A minibinder against a Streptomyces DUF1643 protein

The target is a DUF1643 domain-containing protein from Streptomyces: MSVLTLMPPDTELDVHVEQHTDLAGGIAAAVFDSPRRTYRYLLTRIWDPTVPPAVFVMLNPSTASADQDDPTIRRIAGPNGFARREGAGGVIVVNLFALCSTNPERLRHHDDPVGPYNALFVRQAVREAGLVVAAWGGGGVLANRGLDMAHALHKVGVRLKAFKVTSTGQPGHPLYVPADAPLLDYLPEAHA

The starting design is a minibinder of 64 residues: MSKRKLIASIFVRKPDGDSVIKINIYREGDRYIVEHNATEEELEIVKEVVSEVLKQRGAKLIDL

A model of the two together, with the target as the first chain:
Amino acid sequence: MSVLTLMPPDTELDVHVEQHTDLAGGIAAAVFDSPRRTYRYLLTRIWDPTVPPAVFVMLNPSTASADQDDPTIRRIAGPNGFARREGAGGVIVVNLFALCSTNPERLRHHDDPVGPYNALFVRQAVREAGLVVAAWGGGGVLANRGLDMAHALHKVGVRLKAFKVTSTGQPGHPLYVPADAPLLDYLPEAHA
Amino acid sequence: MSKRKLIASIFVRKPDGDSVIKINIYREGDRYIVEHNATEEELEIVKEVVSEVLKQRGAKLIDL
């Protein structure tokens, strides 16, 4: 086993990267806070690095990692998934809350469900994107996170899309919209 | 005492489909330490993959 020593950059994020690279295929990766996976800041599936990826902004991570998909990731990145339908070269998933949980009630009771690096990874992801989809579902009302995210992204010039807008103004979740749902402009509402 | 901290765990599948290069990157003090099972002929693959992964750690703080 060989050891290579490199100098770190002047600024560095305290995160843990998991990655599977297939030299004949693509990349599957995730960025967590640590090996314990309390927060997931980024999930990546790249199948064509010459084409910009689609960014999906979701509510919060559940079980997907570098080497494991969940039903949501299969719906957006799988062979018949929404990102491939749109001609993207990959998928990047970011979240309103970076806290990993299969139980949305933990978002209400956690001291910092957003996570300290979440804004940085959202900003990084959208700079590379050819398409940015708001897809966090009805849970986006929690702590006004959906509206705050939409306004922040609009402020930096991102044109958000969504498959559906609910009666409460939240974008539809990929598991609960038809496979042929068109992408619509998703505009932040004016503050009341 | 400074202890090494695992900051990346990487698996590289080669085109032959049967072999995997495993790479762990640690932070120790102001250095990265890269441990891997690559052969000498595979070292350029390791260097390219490690360089790409470490770029993600250098992202600047951005206010959203």

The site centers on an exposed strand near the target's N-terminus. The binder's first strand pairs with it, using the backbones of I7, S9, F11 and R13 to hydrogen bond with target V17, Q19, T21 and L23. The binder's helix lies against the same segment, while its third strand pairs with target S2, L4 and L6. All structures here are models, and the effects on binding are computed estimates that no experiment has tested. Each step mutates the best design so far, called the parent, and is judged against it.

The first step, A8G/V34L/R57G, is predicted to be damaging, and the parent stays. In the helix, R57 forms a salt bridge with target E12, rests on target V15 and hydrogen bonds to the nearby backbone, whereas glycine hardly reaches the surface. G8 gives up packing against target V17, and L34 loses its backbone bond to target L4. Any of these losses could contribute.

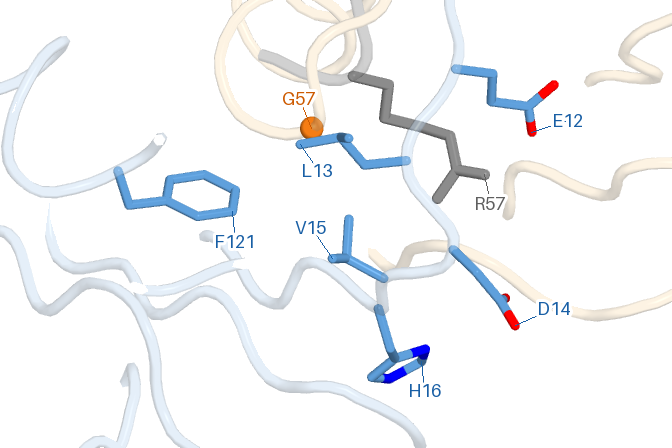
R57G near target E12, L13 and V15, with the old side chain in gray, the new in orange and target residues in blue. Here and below, any dashes link polar atoms that lie close in one sampled model; the text goes by what most predictions agree on, which may be fewer bonds.

A8P/F11A/A59E is predicted to be very harmful, and the binder can no longer be placed reliably. Proline is poorly suited to the middle of a paired strand, and alanine removes the ring that lies against target H20. Both seem likelier causes than the change at loop residue A59, which only skims the target.

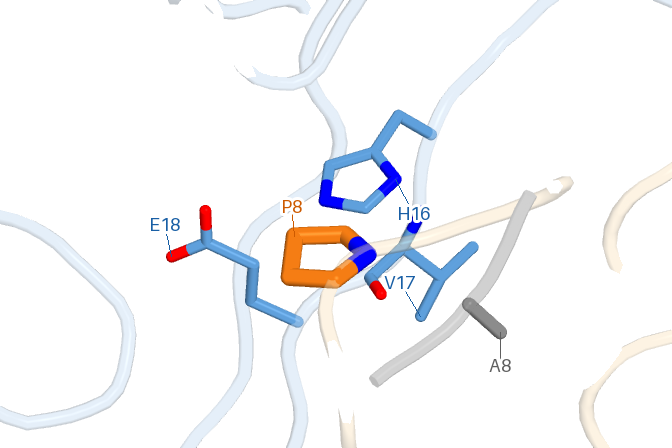
A8P laid onto the parent's pose, beside target H16, V17 and E18.

With F11I/E35K/A59F, predicted affinity is lower. I11 preserves the strand pairing and still meets target H20, but K35 loses the glutamate's contact with target M1, and F59 finds no lasting partner. The binder also moves, drawing Y32 away from target L6 and P8, so the cost may arise along the target's N-terminal segment.

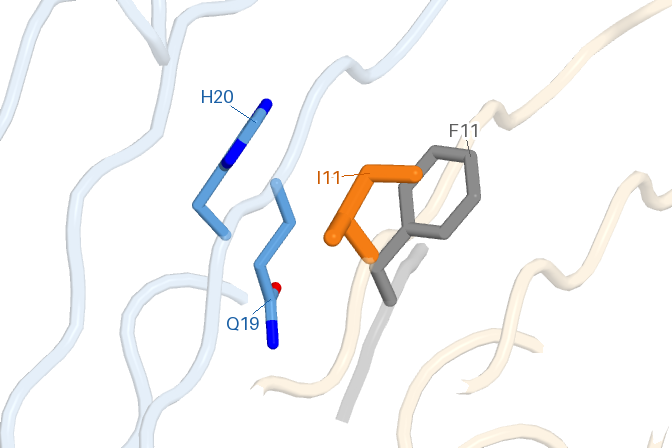
F11I beside target Q19 and H20.

L6T/I7L/R27N is predicted to be severely damaging and yields no dependable model of the complex. In the parent, binder L6 leans on target H16, the I7 backbone pairs with target V17, and R27 in the second strand forms a salt bridge with target E12. Asparagine cannot supply that charge, although its effect cannot be separated from the others.

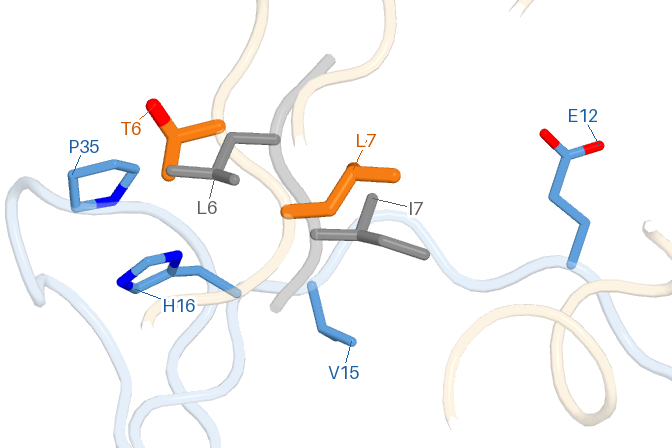
L6T and I7L with target E12, V15, H16 and P35.

A8I/K14F/V49M is predicted to be harmful. I8 contacts target V17 as alanine does, and M49 in the helix remains as peripheral as valine. F14, in the loop after the first strand, gains packing against target L23, but I45 loses its own, and R57 no longer packs against target E12. The extra bulk appears to trade existing contacts for a new one.

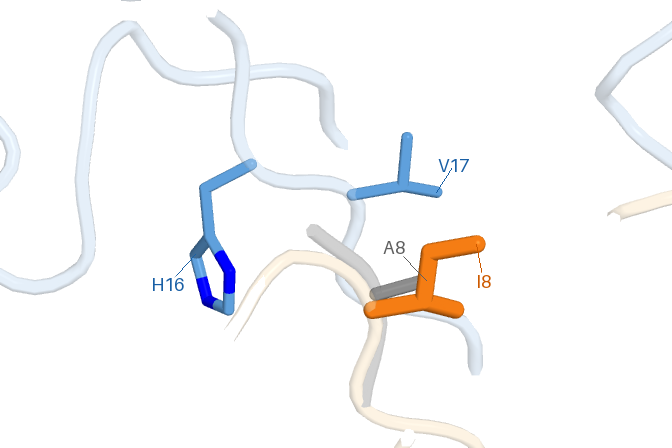
A8I next to target H16 and V17.

Predicted affinity also falls with V12I/V49Q/L61H. V12 fits against target T21 and L23, which the larger isoleucine only brushes. H61 loses the leucine's contact with target L13, and Q49 stays marginal. The binder shifts and gains contacts elsewhere, but the backbone bond from R13 to target L23 opens, suggesting that this end of the pairing has loosened.

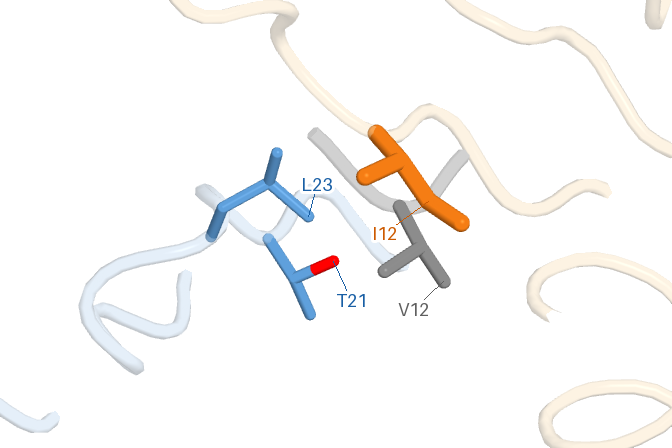
V12I with target T21 and L23.

P15L/Y32S/E35I is predicted to be highly damaging, leaving the binding mode uncertain. In the parent, Y32 spreads across target L6 through P9 and hydrogen bonds to target E12, a surface that serine is too small to cover. The residues touching target L23 and M1, binder P15 and E35, change too, so the tyrosine may be only part of the explanation.

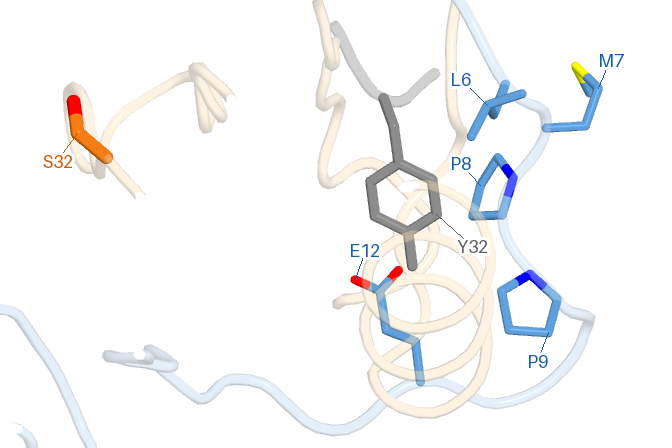
Y32S laid onto the parent's pose, with target L6, M7, P8, P9 and E12.

I10L/R57F is predicted to be advantageous and becomes the parent. L10 lies against target Q19 as isoleucine did. F57 exchanges the arginine's salt bridge and hydrogen bonds for packing against target M7, V15 and V17. The binder shifts, with R27 and Y32 leaving target P8. Covering this nonpolar patch with a ring plausibly outweighs polar bonds that must compete with water, though neither mutation is tested alone.

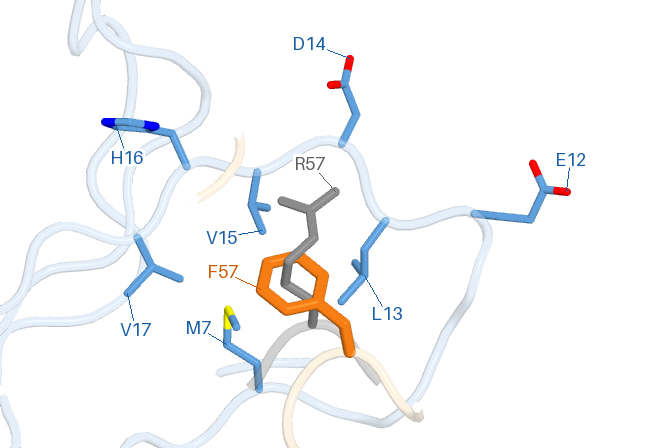
R57F among target M7, E12, V15 and V17.

Against this new parent, I7V/R13F is predicted to be harmful. Both positions keep their backbone bonds, but F13 lies on target H20, whereas arginine lies on target D22. The binder moves, and V53 gains contact with target V17. Removing a positive charge from beside the aspartate may be part of the cost.

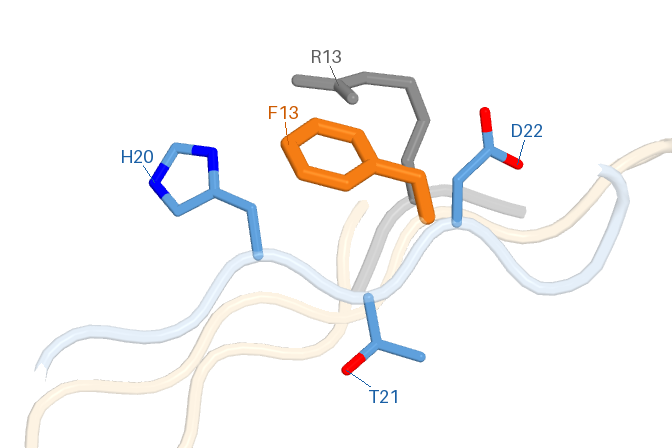
R13F near target H20, T21 and D22.

R13H/K14E/Q56E gives much lower predicted affinity. H13 hydrogen bonds to target H20 but loses both the contact with target D22 and the backbone bond to target L23, although E14 now rests on that leucine. In the helix, E56 abandons the glutamine's packing against target T5 and M7. Shorter strand pairing and a charge near nonpolar residues are both plausible penalties.

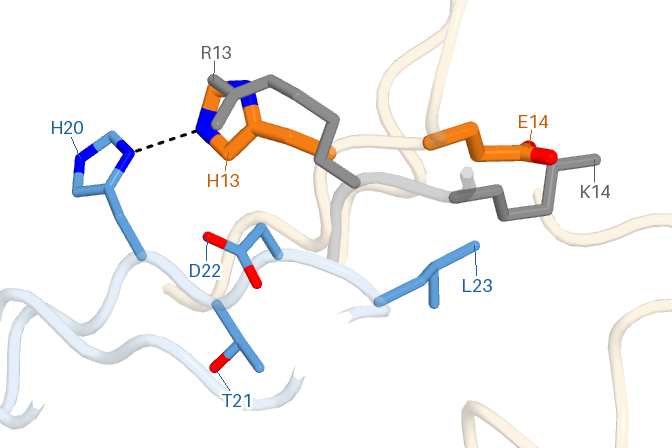
R13H and K14E with target H20, T21, D22 and L23.

L10P/E52V is predicted to be very damaging, and no convincing complex emerges. Proline replaces a leucine that contacts target Q19 and probably distorts the center of the paired strand. In the helix, valine cannot reproduce the hydrogen bond from E52 to target S2.

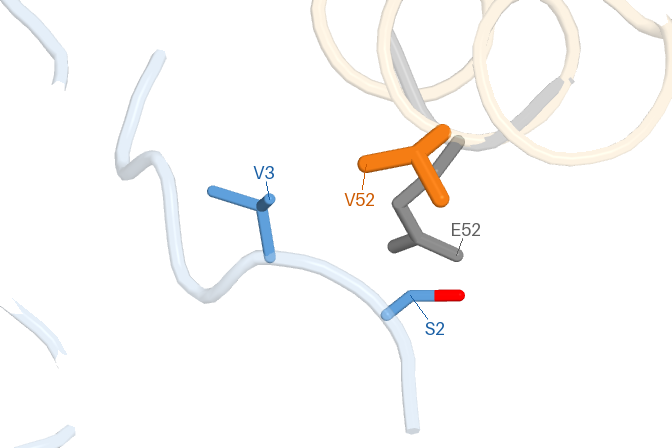
E52V laid onto the parent's pose, near target S2 and V3.

I45S/V53D is predicted to be strongly harmful. Both mutations make hydrophobic helix positions polar. S45 lets go of target L23, and the contacts of V12 and R13 with that leucine disappear as well. D53 finds target S2 and L4, but in the shifted complex F57 leaves target V15. The new contacts appear to be poor compensation.

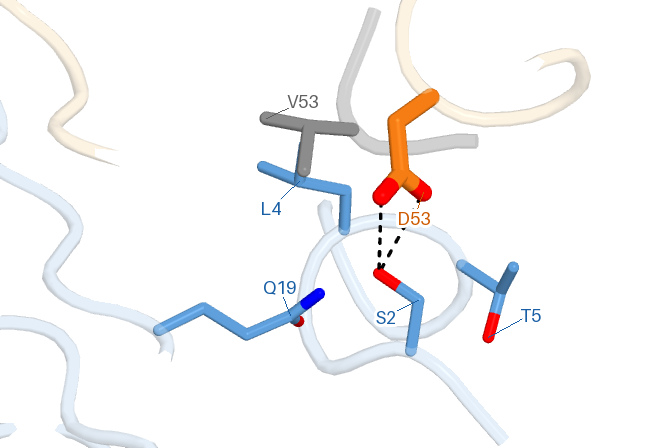
V53D with target S2, L4, T5 and Q19.

Predicted affinity drops steeply with I45F/V53L. F45 makes no lasting contact, L53 only grazes target V17, and V12 and R13 again release target L23. Since both serine and phenylalanine at position 45 accompany this loss, the shape of isoleucine may matter as well as its hydrophobicity, though position 53 changes each time.

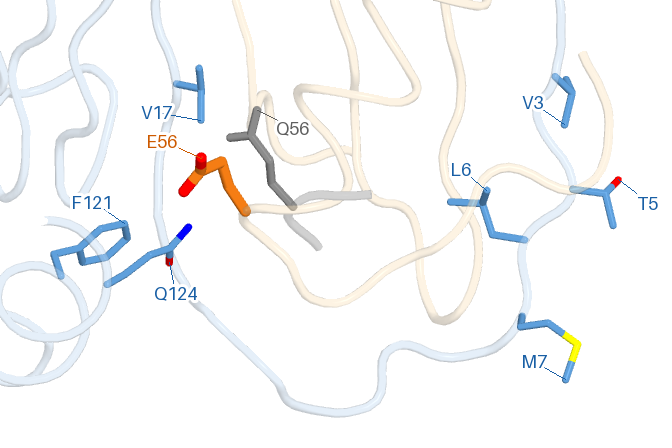
V53L near target V17 and Q19.

F11K/Q56E is predicted to be severely damaging. K11 retains the strand pairing and the contact with target H20 and adds a salt bridge to target D67, while R13 gains one to target D22. E56 again loses target T5 and M7, now sitting loosely near target L13 and V17. A carboxylate may be costly there, but the contacts do not fully explain so large an effect.

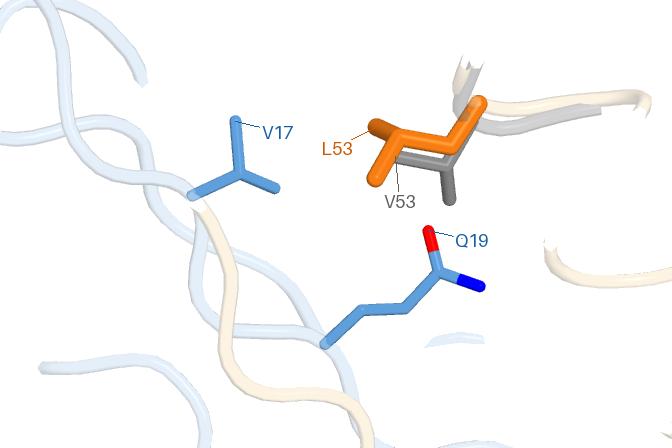
Q56E among target T5, M7, V17, F121 and Q124.

With L6Y/F11Y/E52K, predicted affinity is far lower, and the binder's position is unresolved. The tyrosines enlarge side chains that rest on target H16 and H20, and lysine reverses the charge of the residue bonded to target S2. Without a trustworthy structure, crowding cannot be distinguished from a charge effect.

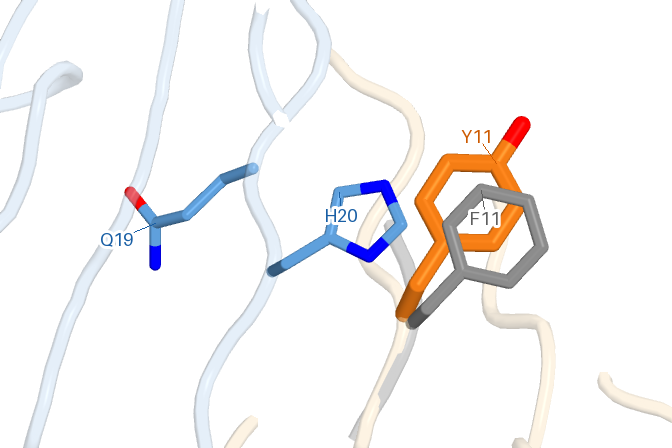
F11Y beside target Q19 and H20.

S9H/F11N/R27S is predicted to be harmful. H9 and N11 maintain the backbone pairing, and N11 adds a hydrogen bond to target H20. S27 loses only a glancing contact with target L13, and the third strand gains packing as the binder moves. These contacts offer no clear reason for the decline.

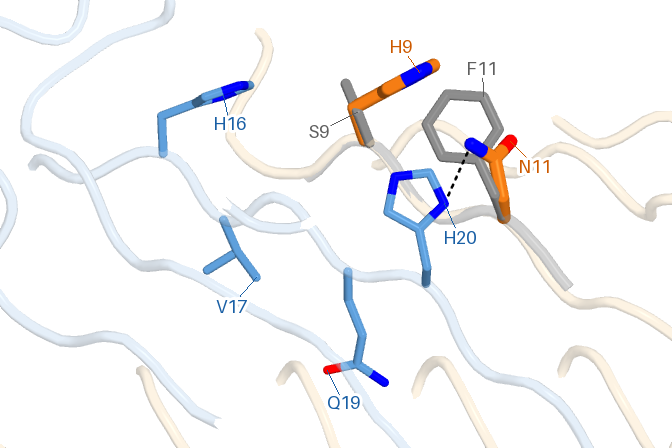
S9H and F11N with target H16, V17, Q19 and H20.

K5N/A8Q/F11Q is predicted to be highly damaging and leaves no well-defined binding mode. Asparagine removes the charge that pairs K5 with target D14. The glutamines put a longer polar side chain near target H16 and V17 and replace the ring on target H20. All lie in the first strand, and their effects may add up.

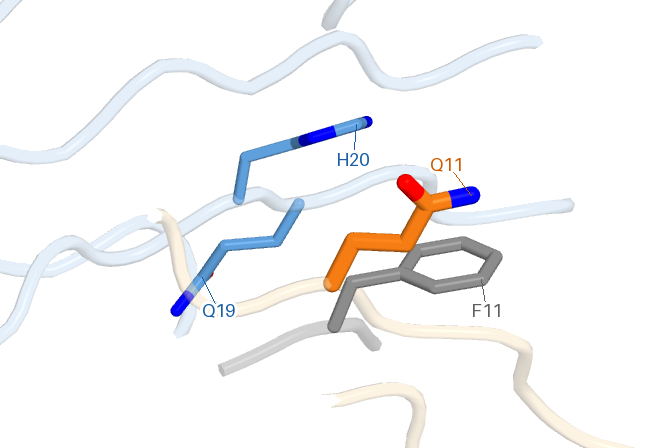
F11Q next to target Q19 and H20.

K14P/R27K/Q56L is predicted to be helpful and is carried forward. L56 packs against target L13 and F121 in place of target T5 and M7, K27 forms a salt bridge with target E12, and V53 settles onto target V17. P14, like the lysine, scarcely meets target L23, though it may stiffen the loop. Leucine suits its nonpolar neighbors, but the gain belongs to the mutations as a group.

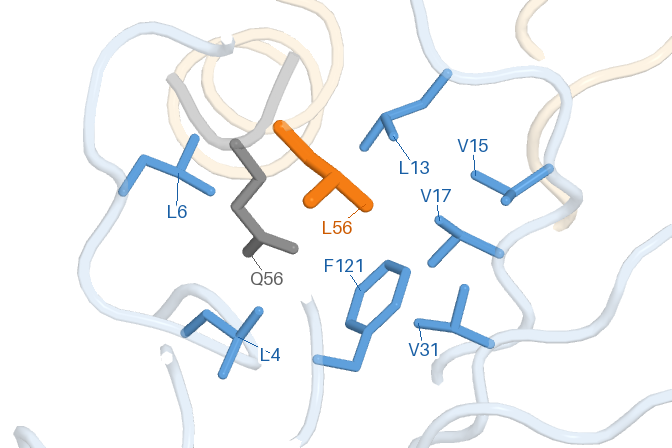
Q56L among target L13, V15, V17, V31 and F121.

The best design overall carries I10L/K14P/R27K/Q56L/F57, the last arising from R57F, and has a confidently modeled interface and higher predicted affinity than the start: MSKRKLIASLFVRPPDGDSVIKINIYKEGDRYIVEHNATEEELEIVKEVVSEVLKLFGAKLIDL

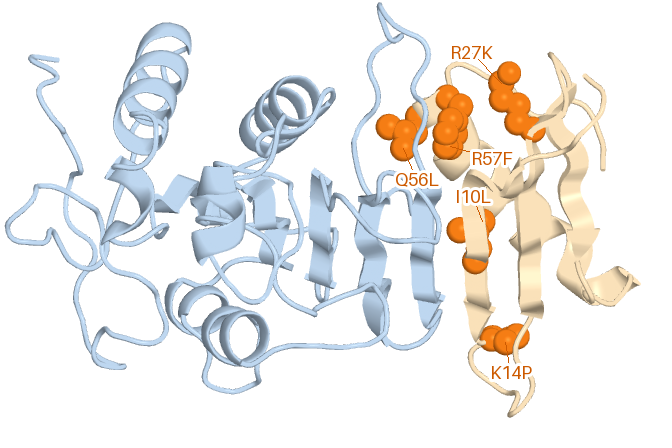
The final complex, with the target in pale blue, the binder in pale orange and the side chains that differ from the start as orange spheres.

For this target, the predictions favor a binder strand whose backbone, at positions 7, 9, 11 and 13, pairs with the stretch from target V17 to L23. Along it they favor leucine at 6 against target H16, alanine at 8, an aliphatic residue at 10 against target Q19, phenylalanine at 11 against target H20 and arginine at 13 beside target D22. Binder V12, P15 and I45 gather around target L23. On the helix, the preferred side chains are nonpolar, with V53, L56 and F57 covering target L13, V15, V17 and F121. Binder K5 and K27 supply positive charges for target D14 and E12, and E52 meets target M1 and S2, while the third strand's initial contacts do not persist in the final model.

The predictions disfavor proline within the paired strand, acidic residues at 53 or 56, and replacement of A8, F11 or I45, with the caution that each was tried only alongside other mutations. Added salt bridges and hydrogen bonds are no guarantee of a predicted gain: the favored designs keep the strand pairing intact through target L23 and bring well-fitting hydrophobic side chains onto the patch beside it.